Researcher: One acidic residue stands out at this site: an aspartate among mostly greasy helices on BetI, a bacterial transcriptional regulator from Eubacteriales. Before we discuss a 67-residue minibinder against it, here are both chains.

Target, BetI: MRERIIAALTELSYTRGFYNCTMDELAGQAGMSKRTVYRYFSSKEEIIEAVLDQFMSKVACGIERIVNEGKNPAEMLADLVKHLTQTGGRLINPLVLQDLRVHYPHFWVKIEDFRREKIQHFLKLVMAKKEYARDIQPQVFIAAFLASIQAVLNPDFILDNGLTFDRAAGQLVEIFTYGLLGRSSTG
Starting binder: MEELFRLFDEMKRELMGSSGEERIRILERYYRRILELAEKHPDDPRMETAKILWGFVALMFLFFPIQ

Folding the sequences together gives this model.
């Protein structure tokens, strides 16, 4: 029963986010009465926390498995992408993240800390012994990647500069593509 | 290497108008195209770098959503 309620909110969040989702809609999605849902959870916030905790646990377990398998860096990254799409494809969306940021700031902080810690640690391990084209040190690339996302793919920066998220992200792709795959100037 | 730049430019353009599960399908299709290109150029060290860059692009569009 508890797991059905968690699964129902996870599914519903894709189209409604968390804030605008009602307990009636959640109960309907779970195939239960609202009274029955309240037997397992005291509030919508408790259900949101359970959804987020399950997501973070699944992501962390997948990261540990990928690291322990010890494949080459490109394969580890592909495996992480696959794991994230299978684990959080419906949960990692703009509606959910905006709701967390605006309406549930303590959950937002928890998710942001988790994302930064786990992804930064994973990338550091993947790239520790890999040399890139153009002799860029992995630690420099990882720091630049994460800093660029924080600075450029942020709502205030995008709005202040008359951009869209897609345009800003596309330009970061272009910058990193030429930076990592660019031709040797001596060639 | 011009083929690699074209692949990433095409992928970027498709991603810029996409959302949700569509992004997953785009990223999977371009990963396959990079793998095919890598088979044609087995001694080119930039093919491994391209696979890694694909992973960072995927993380950018799938795990760090900001829309």
């Amino acid at each position: 029963m508890r797991e059905r309620i968690i699964a129902a909110l996870t599914e519903l969040s894709y189209t409604r986010g968390f804030y605008n989702c009602t307990m009636d809609e959640l109960a309907g999605q779970a195939g239960m009465s609202k009274r029955t849902v309240y037997r397992y959870f005291s509030s919508k916030e408790e259900i949101i926390e359970a959804v987020l905790d399950q997501f973070m646990s699944k992501v962390a377990c997948g990261i540990e498995r990928i690291v322990n398998e010890g494949k080459n860096p490109a394969e580890m990254l592909a495996d992480l992408v696959k794991h994230l799409t299978q684990t959080g494809g419906r949960l990692i969306n703009p509606l959910v993240l905006q709701d967390l940021r605006v309406h549930y700031p303590h959950f937002w902080v928890k998710i942001e800390d988790f994302r930064r810690e786990k992804i930064q640690h994973f990338l550091k391990l993947v790239m520790a012994k890999k040399e890139y084209a153009r002799d860029i040190q992995p630690q420099v690339f990882i720091a630049a990647f994460l800093a660029s996302i924080q600075a450029v793919l942020n709502p205030d920066f995008i709005l202040d500069n008359g951009l869209t998220f897609d345009r800003a992200a596309g330009q970061l792709v272009e910058i990193f593509t030429y930076g990592l795959l660019g031709r040797s100037s001596t060639g | 290497m011009e083929e690699l730049f074209r692949l990433f430019d095409e992928m970027k353009r498709e991603l810029m108008g996409s959302s949700g599960e569509e992004r997953i399908r785009i990223l999977e299709r371009y990963y396959r195209r990079i793998l095919e290109l890598a088979e044609k150029h087995p001694d080119d060290p930039r093919m491994e770098t391209a696979k890694i860059l694909w992973g960072f692009v995927a993380l950018m569009f799938l795990f760090f959503p900001i829309q």

Which aspartate is it, and what meets it?

Modeller: It is the target's Asp166. In the starting model, the binder's Arg23 forms a salt bridge with it and Met16 packs beside it. Most of the remaining interface is hydrophobic, with the binder's third helix lying along target residues such as Leu77, Phe141, Phe145 and Leu181. All structures and effects here are calculated from modelled interfaces; none has been measured.

Researcher: The starting binder is the template, then. The first design carries phenylalanine 56 to leucine and methionine 60 to isoleucine. What do the old residues touch?

Modeller: Phe56 packs on the target's Leu77, Leu123, Phe141 and Phe145; Met60 on Leu153, Ala169, Leu172 and Val173. The pair is predicted to boost binding, so it becomes the template. Leu56 keeps all its contacts but Leu77, while Ile60 now meets Phe145, Ile149 and Ala169. Perhaps these compact greasy side chains fit the pocket better, though the two mutations can't be separated.

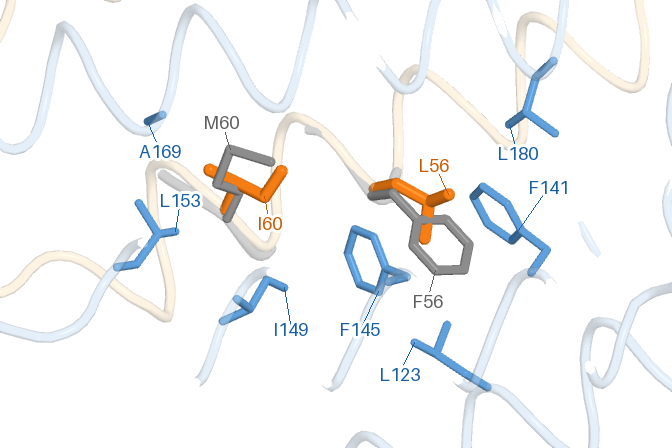
Methionine 60 to isoleucine and phenylalanine 56 to leucine, with the old side chains in gray, the new ones in orange and target residues including Leu123, Phe141 and Phe145 in blue. Throughout, dashed lines are the polar contacts of just the one model drawn; the text counts only contacts that most of the models share.

Researcher: Next come arginine 46 to glutamine, leucine 53 to aspartate and valine 57 to phenylalanine. Arg46 hydrogen-bonds to the target's Leu181 backbone, Leu53 packs on Phe176, Thr177, Leu180 and Leu181, and Val57 sits on Val173.

Modeller: This design badly underperforms the template in silico, and the template stays. The model finds no reliable placement for it, so there are no new contacts to read. A likely contributor is Asp53, which would put a charge among leucines.

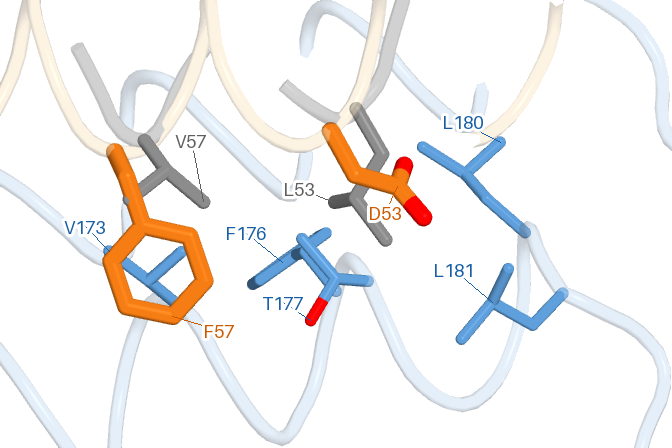
Leucine 53 to aspartate and valine 57 to phenylalanine, near the target's Val173, Phe176, Thr177, Leu180 and Leu181.

Researcher: What about phenylalanine 5 to serine, methionine 16 to glutamine and phenylalanine 64 to tyrosine?

Modeller: Phe5 packs on the target's Thr177, Tyr178 and Leu181, Met16 on Asp166, and Phe64 on Arg115, Ile119 and Ile149. Computed binding goes down, and the template is unchanged. Ser5 makes only slight contact with Leu181 and Gly182. Gln16 stays on Asp166 and hydrogen-bonds to its backbone, while Tyr64 swaps Arg115 and Ile119 for Phe165. Serine's small size probably costs greasy contact at position 5, but the mutations come as a set.

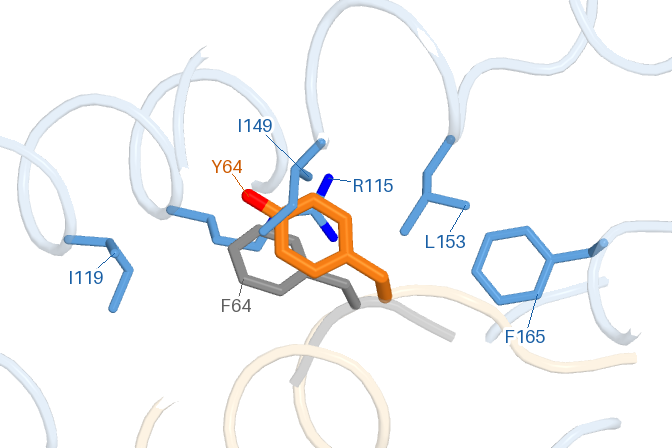
Phenylalanine 64 to tyrosine, beside the target's Arg115, Ile119, Ile149, Leu153 and Phe165.

Researcher: The following design has four mutations: lysine 12 to arginine, methionine 16 to phenylalanine, valine 57 to threonine and proline 65 to serine. Lys12 packs on the target's Gly170 and Val173 and pairs with Glu174.

Modeller: And Met16 touches Asp166, Val57 touches Val173, and Pro65 touches Phe165. The set is a better predicted binder and becomes the template. Phe16 now reaches Arg167 as well as Asp166, Thr57 and Ser65 keep their contacts, and Arg12 touches only Gly170, without the salt bridge. The wider reach of the larger Phe16 may help, but no single mutation can claim the gain.

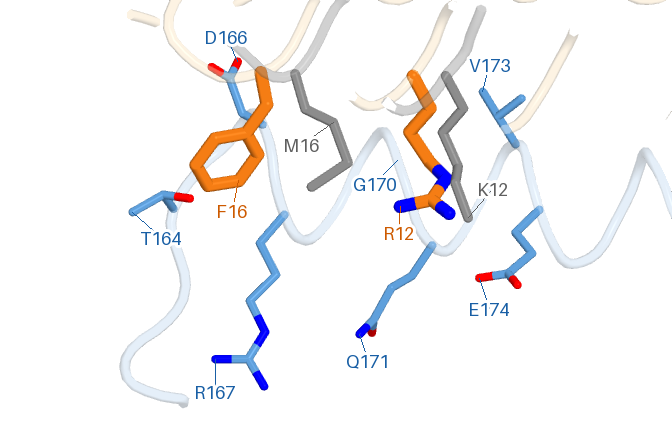
Lysine 12 to arginine and methionine 16 to phenylalanine, near the target's Asp166, Arg167, Gly170, Val173 and Glu174.

Researcher: Now phenylalanine 16 to glutamine, with glutamine 67 to lysine.

Modeller: Phe16 packs on the target's Asp166 and Arg167; Gln67 only grazes Phe165. The calculation strongly disfavors the pair, so the template stands. No dependable pose emerges. Losing an aromatic at 16 may hurt, yet the contacts don't explain so large a drop.

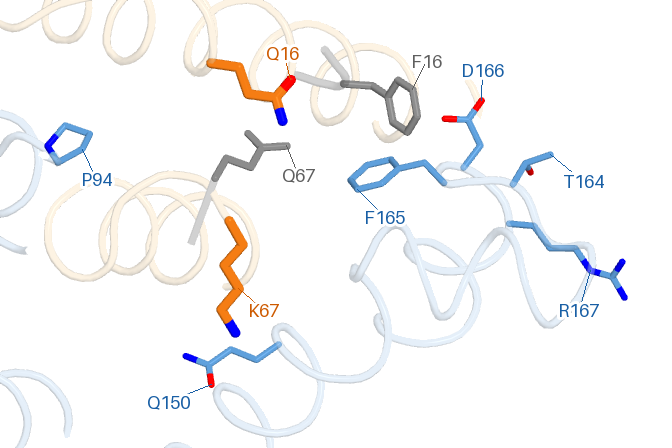
Glutamine 67 to lysine and phenylalanine 16 to glutamine, near the target's Phe165, Asp166 and Arg167.

Researcher: Phenylalanine 5 to tyrosine and leucine 62 to serine?

Modeller: Phe5 is still on the target's Thr177, Tyr178 and Leu181, and Leu62 lightly touches Val81, Thr85 and Ile92. Together the mutations are predicted to diminish binding severely; the template is kept. Tyr5 holds every old contact and adds a side-chain hydrogen bond to the Gly182 backbone, whereas Ser62 has no lasting contact. That points toward the small, polar serine as the problem, without proving it.

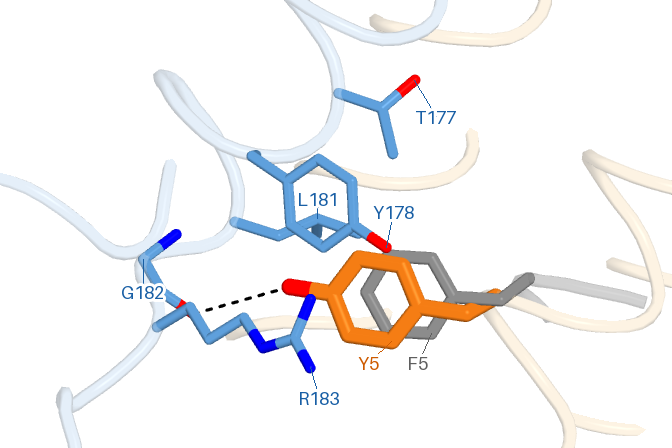
Phenylalanine 5 to tyrosine, beside the target's Thr177, Tyr178, Leu181, Gly182 and Arg183.

Researcher: Suppose position 5 becomes isoleucine instead, and phenylalanine 63 becomes methionine.

Modeller: Phe63 packs on the target's Leu84, Thr85 and Ile92, and its backbone hydrogen-bonds to Arg115. Computed binding is essentially level, so the template doesn't change. Ile5 keeps the contacts of Phe5 and adds Gly182; Met63 keeps Leu84 and the backbone bond while packing on Arg115 and Ile119. One greasy side chain seems able to stand in for another here.

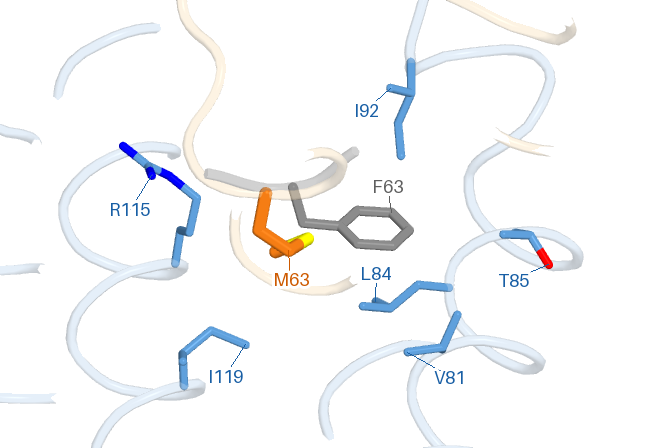
Phenylalanine 63 to methionine, among the target's Leu84, Thr85, Ile92, Arg115 and Ile119.

Researcher: Three mutations trim or reshape the third helix: leucine 53 to isoleucine, leucine 56 to valine and isoleucine 60 to valine.

Modeller: In the template, Leu53 touches the target's Phe176, Thr177 and Leu181, Leu56 touches Leu77, Phe141 and Phe145, and Ile60 touches Phe145, Ile149 and Ala169. The trio is a poorer predicted binder and isn't carried forward. Val56 retains only Phe145; Val60 trades Ile149 for Val173; Ile53 trades Phe176 for Leu180. The shorter valines probably fill the pocket less well.

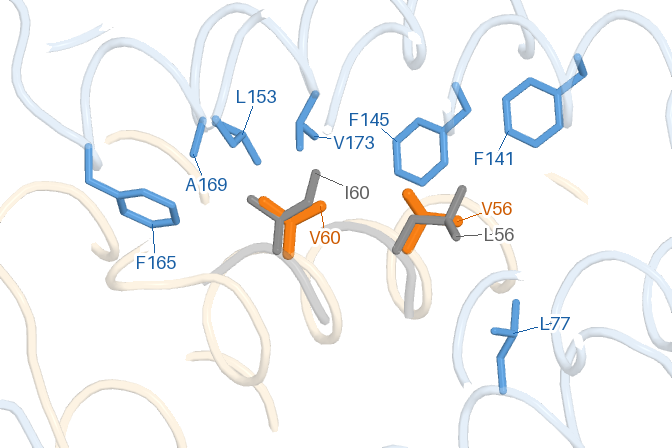
Isoleucine 60 to valine and leucine 56 to valine, near the target's Leu77, Phe141, Phe145, Ala169 and Val173.

Researcher: Then leucine 53 to phenylalanine, alanine 58 to proline and phenylalanine 63 to methionine. Ala58 packs on the target's Val81; the other two sit as before.

Modeller: This one falls far behind the template in silico, which therefore remains. Its placement can't be trusted. Proline disrupts helices, and position 58 is within one, so it is a reasonable suspect. Met63 was tolerated earlier alongside Ile5.

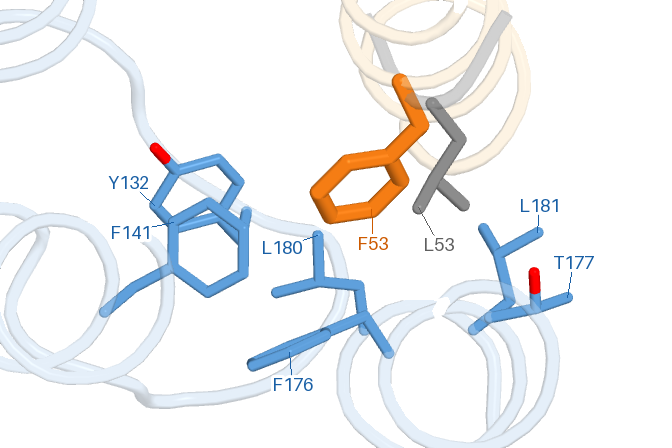
Leucine 53 to phenylalanine, laid onto the earlier design's pose near the target's Phe141, Phe176, Thr177, Leu180 and Leu181.

Researcher: Arginine 46 to tryptophan, glycine 55 to isoleucine, isoleucine 60 to valine and isoleucine 66 to leucine come together next.

Modeller: Arg46 packs on the target's Leu181, Gly55 just brushes Leu77 and Val81, Ile60 is on Phe145, Ile149 and Ala169, and Ile66 is on Trp108 and Pro155. Predicted binding drops sharply, leaving the template in place. Again no believable pose results. Added bulk at Gly55 or Arg46 could clash, but nothing isolates either.

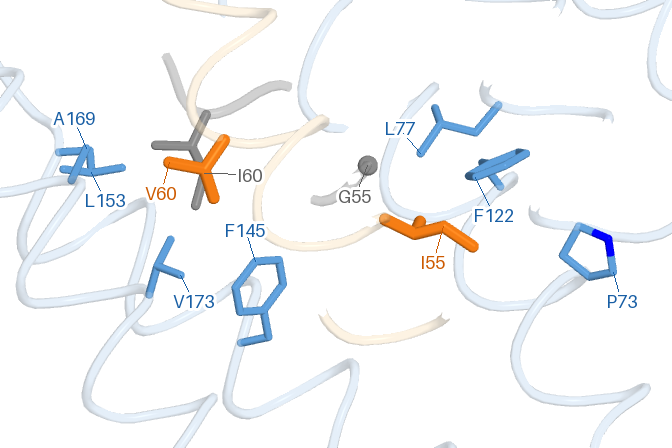
Isoleucine 60 to valine and glycine 55 to isoleucine, near the target's Leu77, Phe145, Leu153, Ala169 and Val173.

Researcher: And alanine 50 to tyrosine, leucine 56 to glutamine, serine 65 to isoleucine and glutamine 67 to methionine?

Modeller: Ala50 barely meets the target's Leu181, Leu56 fills in against Leu77, Phe141 and Phe145, and Ser65 and Gln67 both lie by Phe165. The calculation heavily disfavors this set, and the template holds. The model can't place it convincingly. Polar Gln56 facing two phenylalanines is one plausible cause.

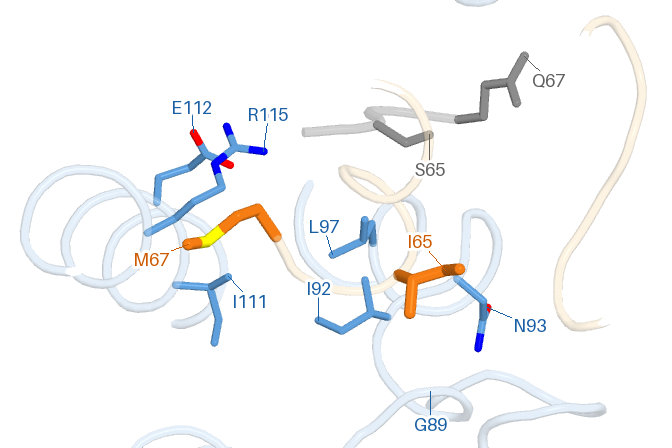
Glutamine 67 to methionine and serine 65 to isoleucine, laid onto the earlier design's pose near the target's Ile92, Leu97, Glu112 and Arg115.

Researcher: Threonine 49 to isoleucine, alanine 58 to tryptophan, glutamine 67 to phenylalanine. Thr49 packs on the target's Leu180 and Leu181, Ala58 on Val81, and Gln67 hardly touches Phe165.

Modeller: As a predicted binder it is much poorer, so the template carries on. No firm pose comes out. Tryptophan is far larger than alanine and may not fit against Val81, though the other mutations remain possible causes.

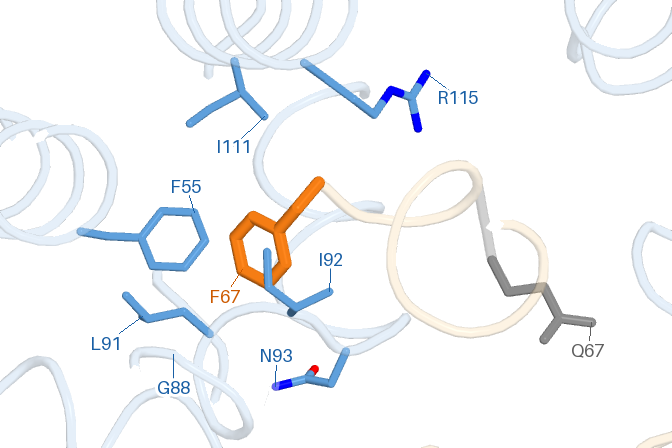
Glutamine 67 to phenylalanine, laid onto the earlier design's pose near the target's Ile92, Asn93, Ile111 and Arg115.

Researcher: What do isoleucine 52 to glutamate, leucine 62 to phenylalanine and serine 65 to arginine do?

Modeller: Ile52 packs on the target's Ala74, Leu77, Met127 and Lys130, Leu62 grazes Val81, Thr85 and Ile92, and Ser65 rests on Phe165. Computed binding barely moves, and the template is retained. However, the binder sits differently. Phe62 packs around Trp108 and Ile111, Arg65 pairs with Glu112 despite lying near the like-charged Arg115, and Glu52 keeps only a backbone hydrogen bond, to Tyr14. New contacts may offset lost ones, so this says little about each position in the original pose.

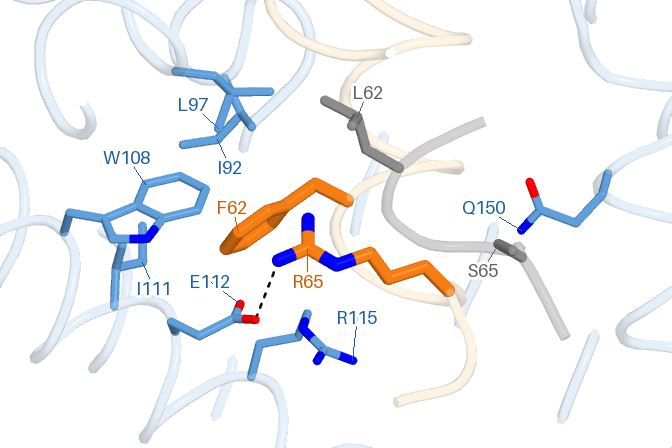
Leucine 62 to phenylalanine and serine 65 to arginine, with the old binder laid onto the new pose, near the target's Trp108, Ile111, Glu112 and Arg115.

Researcher: Back to the template's pose: phenylalanine 5 to tyrosine, phenylalanine 8 to leucine and isoleucine 66 to proline.

Modeller: Phe5 touches the target's Thr177, Tyr178 and Leu181, Phe8 touches Thr177, and Ile66 touches Trp108 and Pro155. The combination outperforms the template in silico and replaces it. Tyr5 now spans Tyr178 to Ser184, and its side chain hydrogen-bonds to the backbones of Leu181 and Gly182. Leu8 makes only faint contact, and Pro66 moves to Phe165. Tyrosine's added polar group is a likely asset, but the credit is shared.

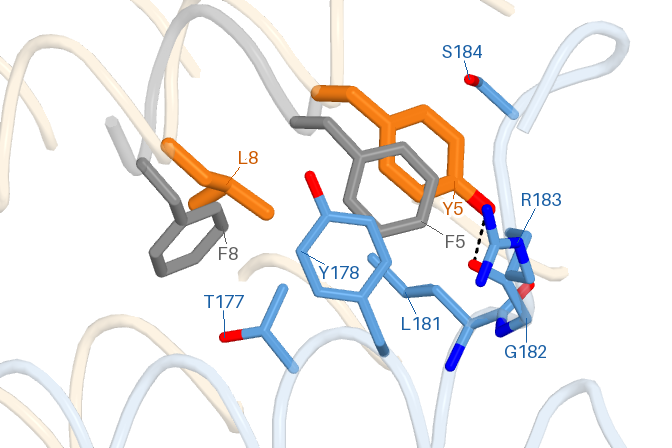
Phenylalanine 5 to tyrosine and phenylalanine 8 to leucine, near the target's Tyr178, Leu181, Gly182, Arg183 and Ser184.

Researcher: On that new template, consider arginine 12 to methionine, threonine 49 to tyrosine, phenylalanine 61 to tryptophan and phenylalanine 63 to glutamine.

Modeller: Arg12 now packs on the target's Val173 and Glu174 and hydrogen-bonds to Thr177. Thr49 bonds to the Ala133 backbone and packs on Leu180 and Leu181, Phe61 lies on Asp166 and Ala169, and Phe63 on Leu84, Thr85, Arg115 and Ile119. Binding is predicted to weaken greatly; the template survives. Met12 keeps only Val173, and Arg23 loses its salt bridge with Asp166. Yet Tyr49 and Trp61 are well engaged, and Gln63 keeps most of its packing. Lost polar and charged contacts may contribute, but they don't fully account for the fall.

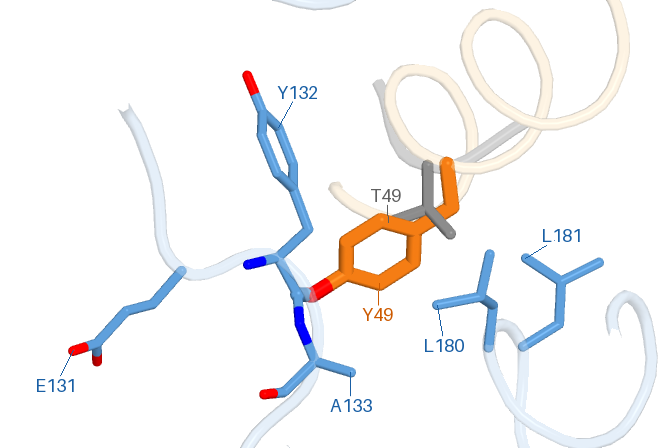
Threonine 49 to tyrosine, beside the target's Tyr132, Ala133, Leu180 and Leu181.

Researcher: Arginine 12 to phenylalanine, plus phenylalanine 64 to tryptophan?

Modeller: Phe64 packs on the target's Arg116, Ile119 and Ile149. The pair is strongly disfavored by the calculation, and the template stays. Phe12 holds only Val173, while Trp64 gains Arg115 and Phe165 but loses Arg116. Phenylalanine can't replace arginine's charge beside Glu174, a possible part of the cause.

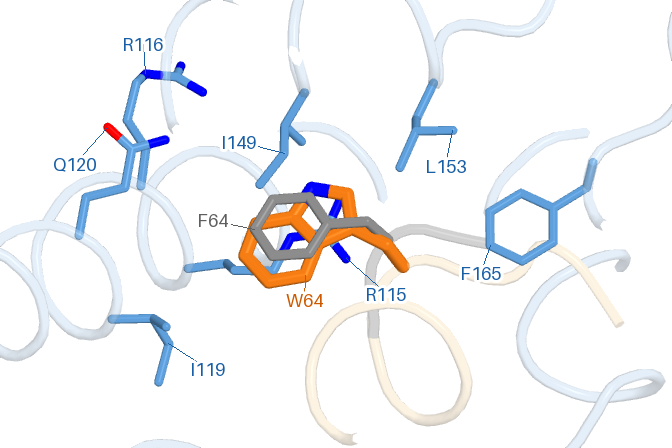
Phenylalanine 64 to tryptophan, near the target's Arg115, Arg116, Ile119, Ile149 and Phe165.

Researcher: So which design finishes best?

Modeller: The one with tyrosine 5, leucine 8 and proline 66, built on the two earlier gains. It is predicted to bind far better than the starting binder.

Final binder: MEELYRLLDEMRRELFGSSGEERIRILERYYRRILELAEKHPDDPRMETAKILWGLTALIFLFFSPQ

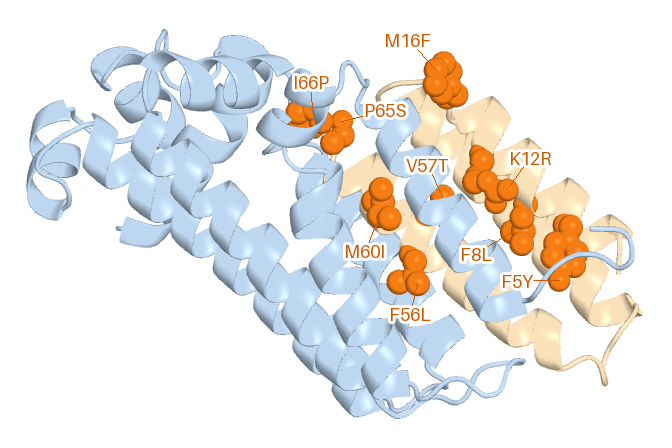
The whole final complex, with the target in pale blue, the binder in pale orange and the side chains that differ from the start as orange spheres.

Researcher: What does this target want from a binder?

Modeller: The predictions favor a greasy third helix with well-sized side chains: Leu53, Leu56 and Ile60 against the target's Leu181, Phe141, Phe145 and Ala169. Every set that changed Leu53, or altered Leu56 or Ile60 after the first gain, scored worse. Ala58 is best left small, since both sets replacing it, with proline or tryptophan, collapsed.

At the edges, they favor an aromatic at 16 near Asp166 and Arg167, tyrosine at 5 for the Leu181 and Gly182 backbones, and arginine at 12 near Glu174. Position 5 also tolerates isoleucine, but the set with serine did worse. Phe64 is worth keeping, as the sets with tyrosine or tryptophan both lost. Avoid charge or extra polarity in the greasy core, and be wary of serine at 62. Most mutations came in groups, so these are leanings to test one at a time.